# Editing a minibinder against a DUF1367 family protein

The target, a DUF1367 family protein from Methylobacteriaceae: MGARAMSDLSARCFIKRGTSLWAADMHADDFLRGIKDGSEVLVTIRRPRSVQHHRKLFALFAVVLEQTDRWADSTMLLEDLKLATGLFETRVSALTGMPYPVPASISFAAMSQDRFAAWYEKAIRVLSEHLGTDVETLSREVSAADAASTRRAA

The starting minibinder: MLTEEERELAEELVDKFLKMLIAEGIIEPDDEVYYRPYKKNGVLKVQVMIETDDDVYYFLLTKN

Computed backbone of the complex, before any changes:
């Protein structure tokens, strides 16, 4: 069951203009040139991901989880952080009438790059206060943790 | 600071974990993985982030 099939499915980037998709770069343009005019094609469309922002968040969690026992894992830390930064919606229980917070998603599908970046700046500020340090110091530790992370294929 | 032996152990942990997730069909072999081993209170731990087509997942591995 081949890793080969997965590696051959590279995405290409396009810009939507009205009802048309236009090649965003030379790689997408070259891909289209390999398809015969008039051909029918099946297309899967996804929004580009902000992997860099998730890498920053990963490094931030690494720094925090290494320095304190307040949170058992990244899931607990993220939920707490969402509430502390206002990344939630308030709902009202239909059965009890009580308001309750619902943490919002930070997934690729739920949040644009710009919104993620703005939220991250608030997140690092909240965490720096909790750790008793300043944003610049915490940011340097995060950058060092990110640089120390190892990247590989699964 | 991790010793070379501890780094090798962390690599083994990550490799075994990733192979398990691939065998279960949870991730794909070409999904990108970032990991960072560290030691806390004498216990070797590895933070792992896996990027799939759908989302990004976070894990914490601990060596017994």
């Amino acid at each position: 069951m081949g890793a080969r099939a997965m590696s051959d499915l590279s995405a290409r980037c396009f810009i939507k203009r009205g009802t048309s998709l236009w090649a965003a770069d030379m790689h997408a343009d070259d891909f289209l040139r390999g398809i015969k005019d008039g051909s029918e094609v099946l297309v899967t469309i996804r929004r580009p991901r902000s992997v860099q922002h998730h890498r920053k968040l990963f490094a931030l969690f690494a720094v925090v989880l290494e320095q304190t026992d307040r949170w058992a894992d990244s899931t607990m830390l993220l939920e707490d952080l969402k509430l502390a930064t206002g990344l939630f919606e308030t709902r009202v229980s239909a059965l009890t009438g009580m308001p309750y917070p619902v943490p919002a998603s930070i997934s690729f599908a739920a949040m644009s790059q710009d919104r993620f970046a703005a939220w991250y700046e608030k997140a690092i500020r909240v965490l720096s206060e909790h750790l008793g340090t300043d944003v610049e110091t915490l940011s340097r530790e995060v950058s060092a943790a990110d640089a120390a992370s190892t990247r590989r294929a699964a | 600071m991790l010793t070379e032996e501890e780094r090798e152990l962390a690599e083994e942990l990550v490799d075994k974990f990733l192979k398990m997730l691939i065998a279960e069909g949870i991730i794909e072999p070409d999904d990108e993985v970032y990991y960072r081993p560290y030691k806390k209170n004498g216990v070797l731990k590895v933070q792992v982030m896996i990027e799939t087509d759908d989302d990004v997942y976070y894990f914490l591995l601990t060596k017994n």

The target site combines helical residues such as V51, F58 and F108, a strand from T150 to A153, and loop residues such as D69. All structures and outcomes here are computed, not measured. Each round edits the best design so far, and only improvements carry forward.

## Round 1: D15P/I27Q

Problem: Would I regret ordering D15P/I27Q?

Solution: Probably; predicted binding gets worse. Neither this variant nor the start can be placed reliably on the target, so contacts offer no explanation. Proline may disturb the binder's first helix, but the loop edit I27Q could also matter.

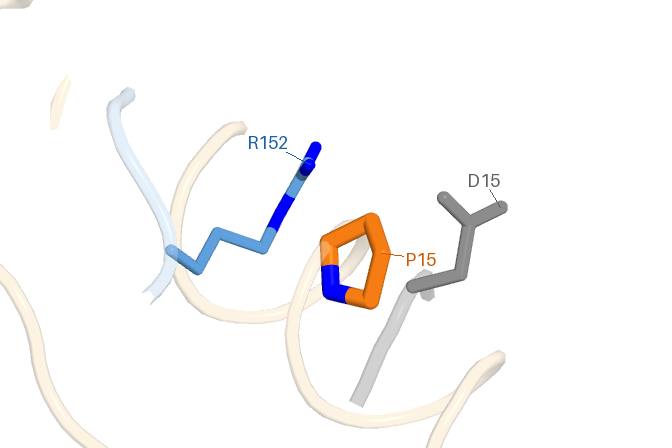
D15P near target R152, with old side chains gray, new ones orange and target residues blue. Throughout, dashed lines are the polar contacts of just the one model drawn; the text follows the consensus of the predictions, so the two can differ.

## Round 2: E51I

Problem: Would E51I bind better or worse than the best design so far?

Solution: Far better, by prediction, and it is kept. The binder now docks convincingly, with I51 on its second strand resting against target V51 and F108. This greasy patch probably suits isoleucine because burying glutamate's charge is costly.

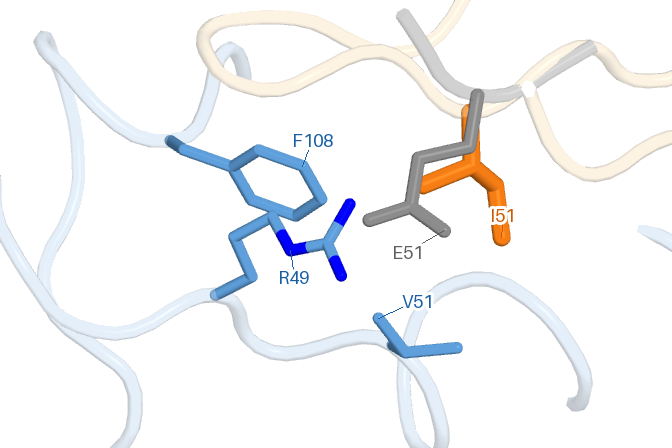
E51I with target R49, V51 and F108.

## Round 3: E32R

Problem: With E32R, would the complex be more or less stable?

Solution: Much less stable, as modelled. E32, on the binder's first strand, forms a salt bridge with target R151. Arginine leaves no dependable docking, plausibly because like charges repel.

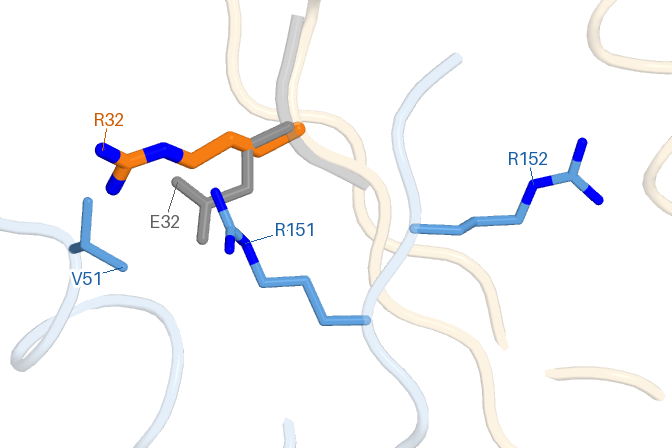
E32R with target V51, R151 and R152.

## Round 4: Y38R

Problem: Is Y38R an order I'd regret?

Solution: Probably; computed binding weakens. The first-strand tyrosine lies against target E66, whereas arginine turns to L65, hydrogen-bonding to its backbone. Binder R36 and D55 lose contact with target A62 and S107, suggesting a wider shift.

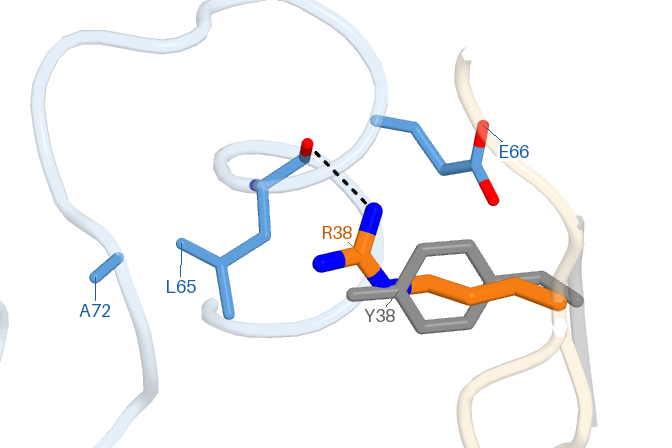
Y38R with target L65, E66 and A72.

## Round 5: K40F

Problem: Would K40F bind better or worse?

Solution: Worse, in the prediction. Binder K40, on the first strand, bridges to target D69 and hydrogen-bonds to the L65 and T68 backbone. Phenylalanine touches target D69, W71 and A72, but apparently cannot replace those polar bonds.

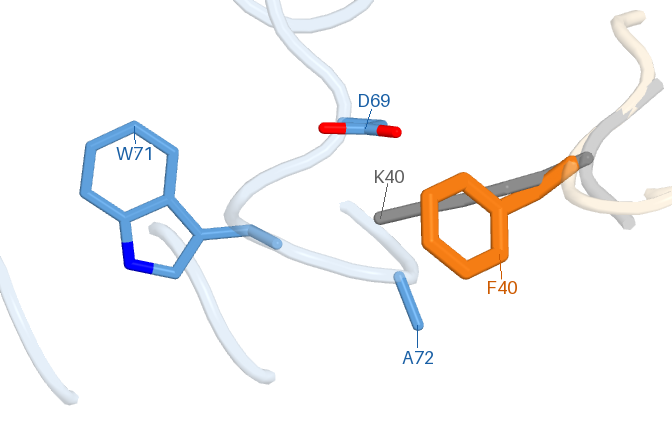
K40F with target D69, W71 and A72, the old binder laid onto the new pose.

## Round 6: N41R/Q47F

Problem: Would N41R/Q47F make the complex more or less stable?

Solution: More stable, as computed, and both edits stay. In a binder loop, N41 only grazes target D69, while R41 forms a salt bridge. On the second strand, Q47 meets target F58 and A62; F47 also reaches F61, L65 and S74. Either edit could supply the gain.

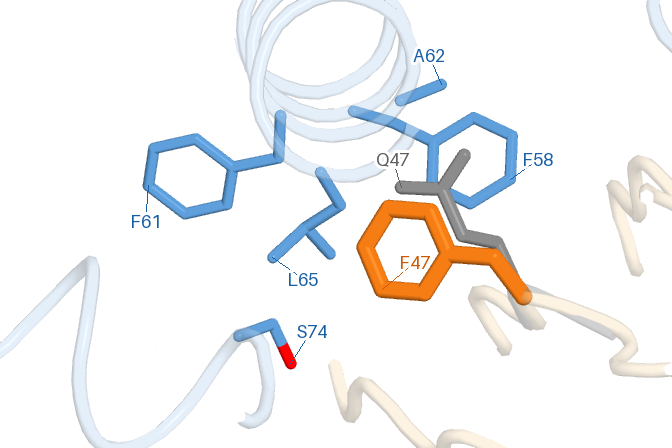
Q47F with target F58, F61, A62, L65 and S74.

## Round 7: E28D/P29A

Problem: Would I regret E28D/P29A?

Solution: Not really; predicted binding is about unchanged. In this binder loop, D28 bridges to target R4, which E28 only brushes, and alanine retains proline's backbone bond to target A154. Binder I27 loses contact with A154, perhaps offsetting any gain.

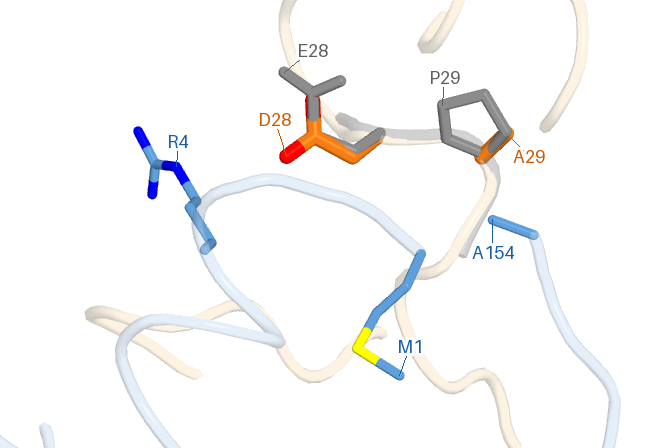
E28D/P29A with target M1, R4 and A154.

## Round 8: V14F

Problem: Would V14F bind better or worse?

Solution: It is predicted to bind worse. On the binder's first helix, valine hardly reaches target R152. Phenylalanine presses against it, but binder V33 and Y35 lose their own contact with R152, so the ring may crowd out useful neighbours.

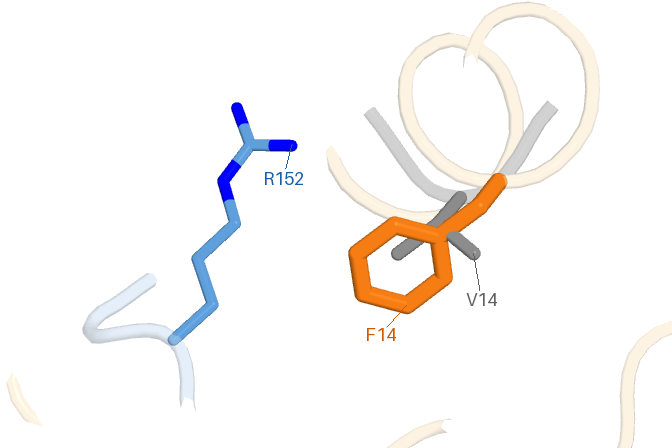
V14F with target R152.

## Round 9: R41Y

Problem: With R41Y, is the complex more or less stable?

Solution: About equally stable, as modelled. Tyrosine replaces the loop's salt bridge to target D69 with a hydrogen bond and close contact, so positive charge seems optional here.

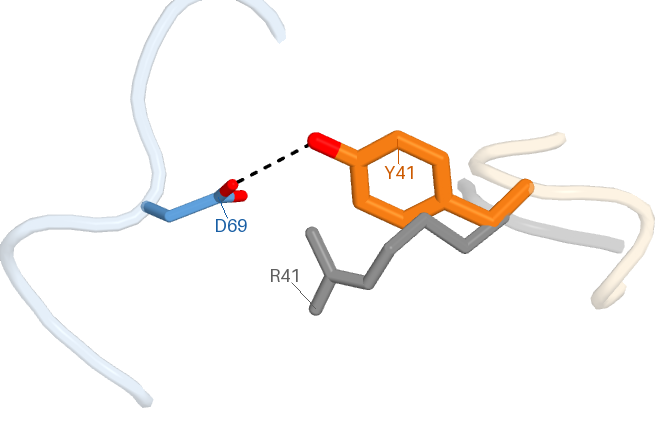
R41Y with target D69.

## Round 10: F47E/M49H

Problem: Would I regret ordering F47E/M49H?

Solution: Very likely; predicted binding gets far worse. Binder F47 covers the patch around target F58 and F61, and its strand neighbour M49 lies against target H54, R55 and F58. The variant has no trustworthy placement. Polar groups probably suit this surface poorly, though the edits' effects cannot be separated.

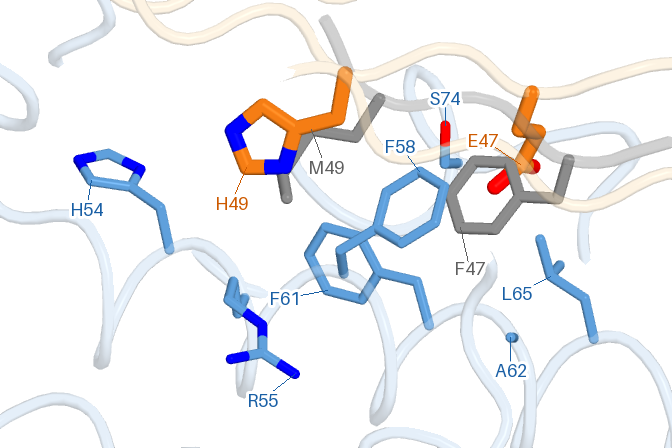
F47E/M49H with target H54, R55, F58, F61, A62, L65 and S74.

## Round 11: F47L

Problem: Would F47L bind better or worse?

Solution: Better, by prediction, and it is kept. Leucine retains target F58, F61 and A62 while giving up L65 and S74. Binder Y58 gains a hydrogen bond to target H54 and contact with F61, and binder D54 bonds to the backbone of target F108. The smaller side chain may let its neighbours settle closer.

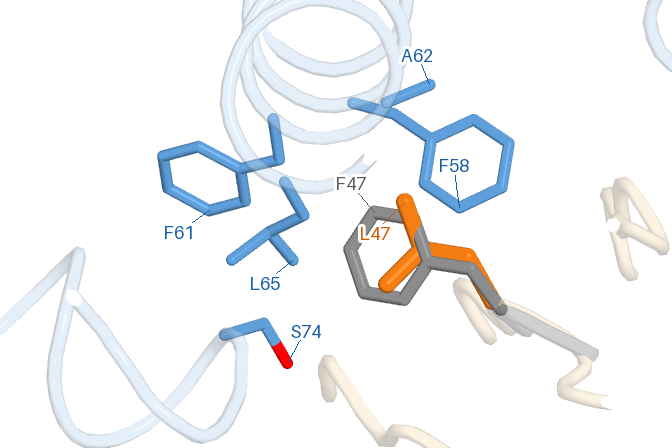
F47L with target F58, F61, A62, L65 and S74.

## Round 12: D30N

Problem: Does D30N make the complex more or less stable?

Solution: Neither, as computed. The loop aspartate hydrogen-bonds to the backbone of target G2, while asparagine merely skims G2, A3 and A153. That bond appears dispensable.

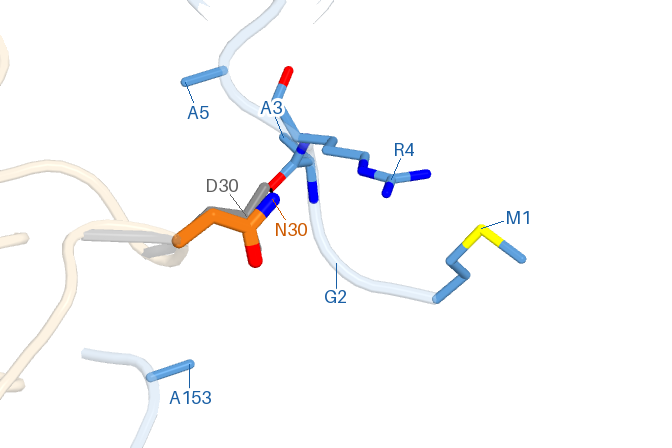
D30N with target M1, G2, A3, R4, A5 and A153.

## Round 13: Y38M/M49F

Problem: Is Y38M/M49F an order I'd regret?

Solution: Very likely; modelled binding drops sharply. The edits replace the tyrosine against target E66 and the methionine against H54, R55 and F58, and docking becomes uncertain. A rigid ring may not fit where flexible methionine does, but losing the tyrosine could also be responsible.

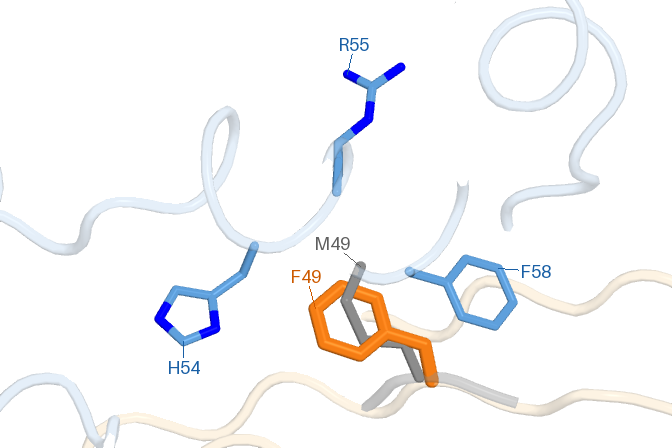
M49F with target H54, R55 and F58.

## Round 14: L18A/L47F

Problem: Would L18A/L47F bind better or worse?

Solution: Far worse, in the prediction. On the binder's first helix, L18 leans on target R152, whereas alanine touches A154. F47 regains target L65 and S74, but binder Y58 loses its hydrogen bond to H54. Undoing round 11 should cost something; the larger drop suggests L18 matters too.

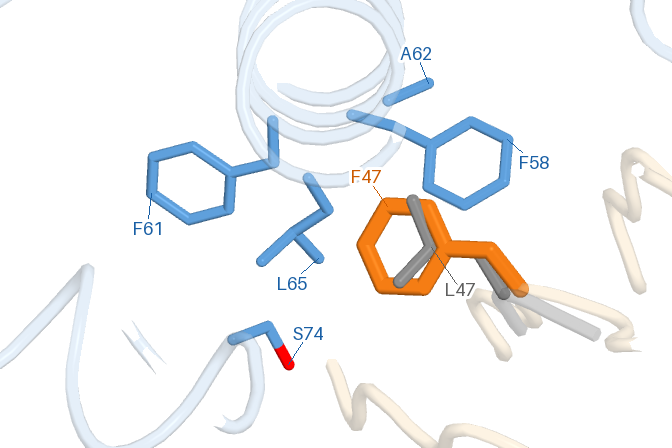
L47F with target F58, F61, A62, L65 and S74.

## Round 15: L47V/I51D

Problem: With L47V/I51D, is the complex more or less stable?

Solution: Much less stable, as modelled. The shorter V47 no longer reaches target F61. D51 gains a salt bridge to target R49 but leaves F108, and binder D54's backbone bond to F108 disappears. An acid at 51 echoes the starting design, though valine may share the blame.

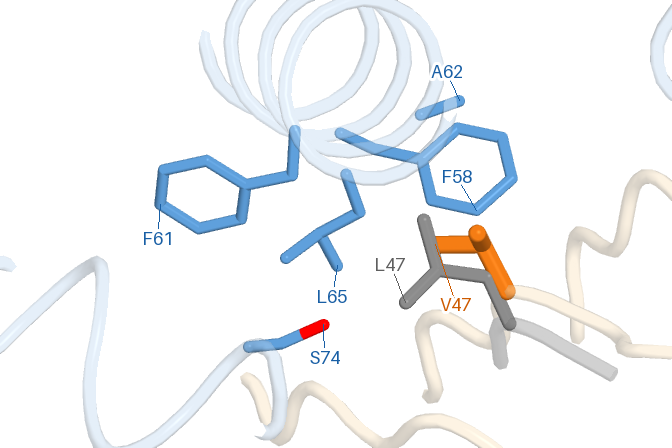
L47V with target F58, F61, A62, L65 and S74.

## Round 16: Y38R

Problem: Would I regret Y38R in the current design?

Solution: Very likely; predicted binding is far worse. Where tyrosine rests against target E66, arginine forms a salt bridge, but binder R36 loses its own bridge to E66. Binder L47 and D54 also let go of target F61 and F108. As in round 4, arginine seems to unsettle the surrounding interface.

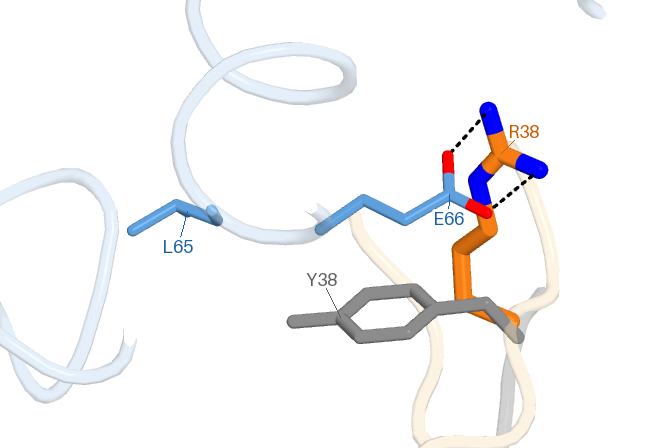
Y38R with target L65 and E66.

## Round 17: E32D

Problem: Would E32D bind better or worse?

Solution: Neither; the prediction is about the same. Aspartate has less contact with target R151 but keeps the salt bridge. Together with round 3, this suggests that charge matters more than length.

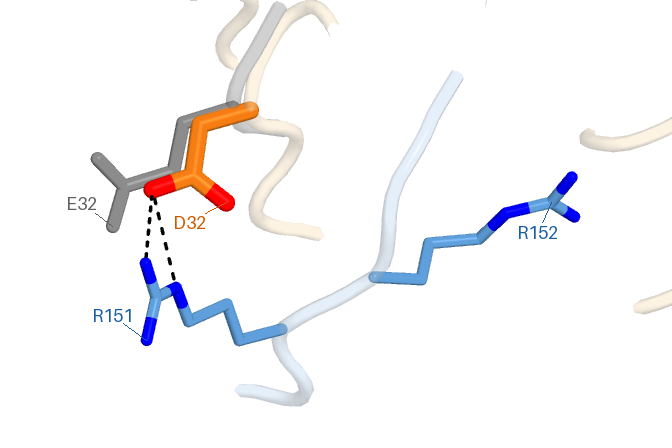
E32D with target R151 and R152.

## Round 18: D31F

Problem: Would D31F leave the complex more or less stable?

Solution: Less stable, as computed. Phenylalanine keeps this loop residue's backbone bond to target A154 and adds side-chain contact, but forfeits the salt bridge to target R4. Binder L18, I22 and P29 also lose contacts with target R152 or A154, perhaps displaced by the ring.

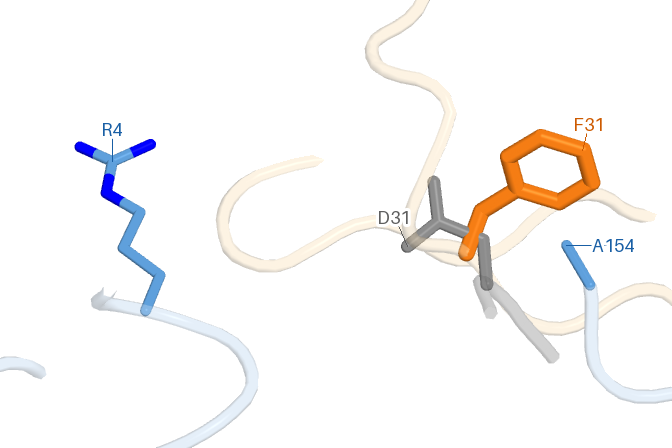
D31F with target R4 and A154.

## What this target wants

The best design carries N41R/Q47L/E51I and is predicted to bind far better than the start: MLTEEERELAEELVDKFLKMLIAEGIIEPDDEVYYRPYKKRGVLKVLVMIITDDDVYYFLLTKN

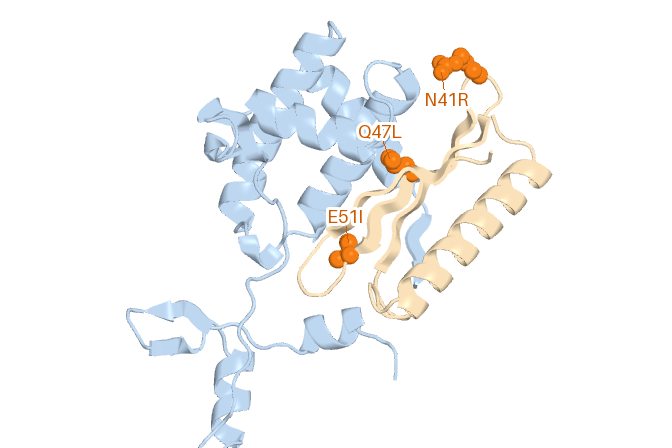
The final complex, with the target pale blue, the binder pale orange and side chains that differ from the start as orange spheres.

The predictions favor a hydrophobic face on the binder's second strand: isoleucine at 51 against target V51 and F108, and leucine rather than phenylalanine at 47 against F58, F61 and A62. Methionine at 49 lies between them and seems worth keeping, though it is never edited alone.

Binder V33 and Y35 pair by backbone bonds with target R152 and T150, and L18 supports R152. Around this core, the predictions favor an acid at 32 for target R151, aspartate at 31 for R4, tyrosine at 38 beside E66, and lysine at 40 for D69. Positions 28 to 30 and 41 tolerate the edits tried.

They disfavor acids on the hydrophobic face, arginine at 32 or 38, and phenylalanine at 14, 31 or 40. A new contact is a poor bargain when it costs the ones around it.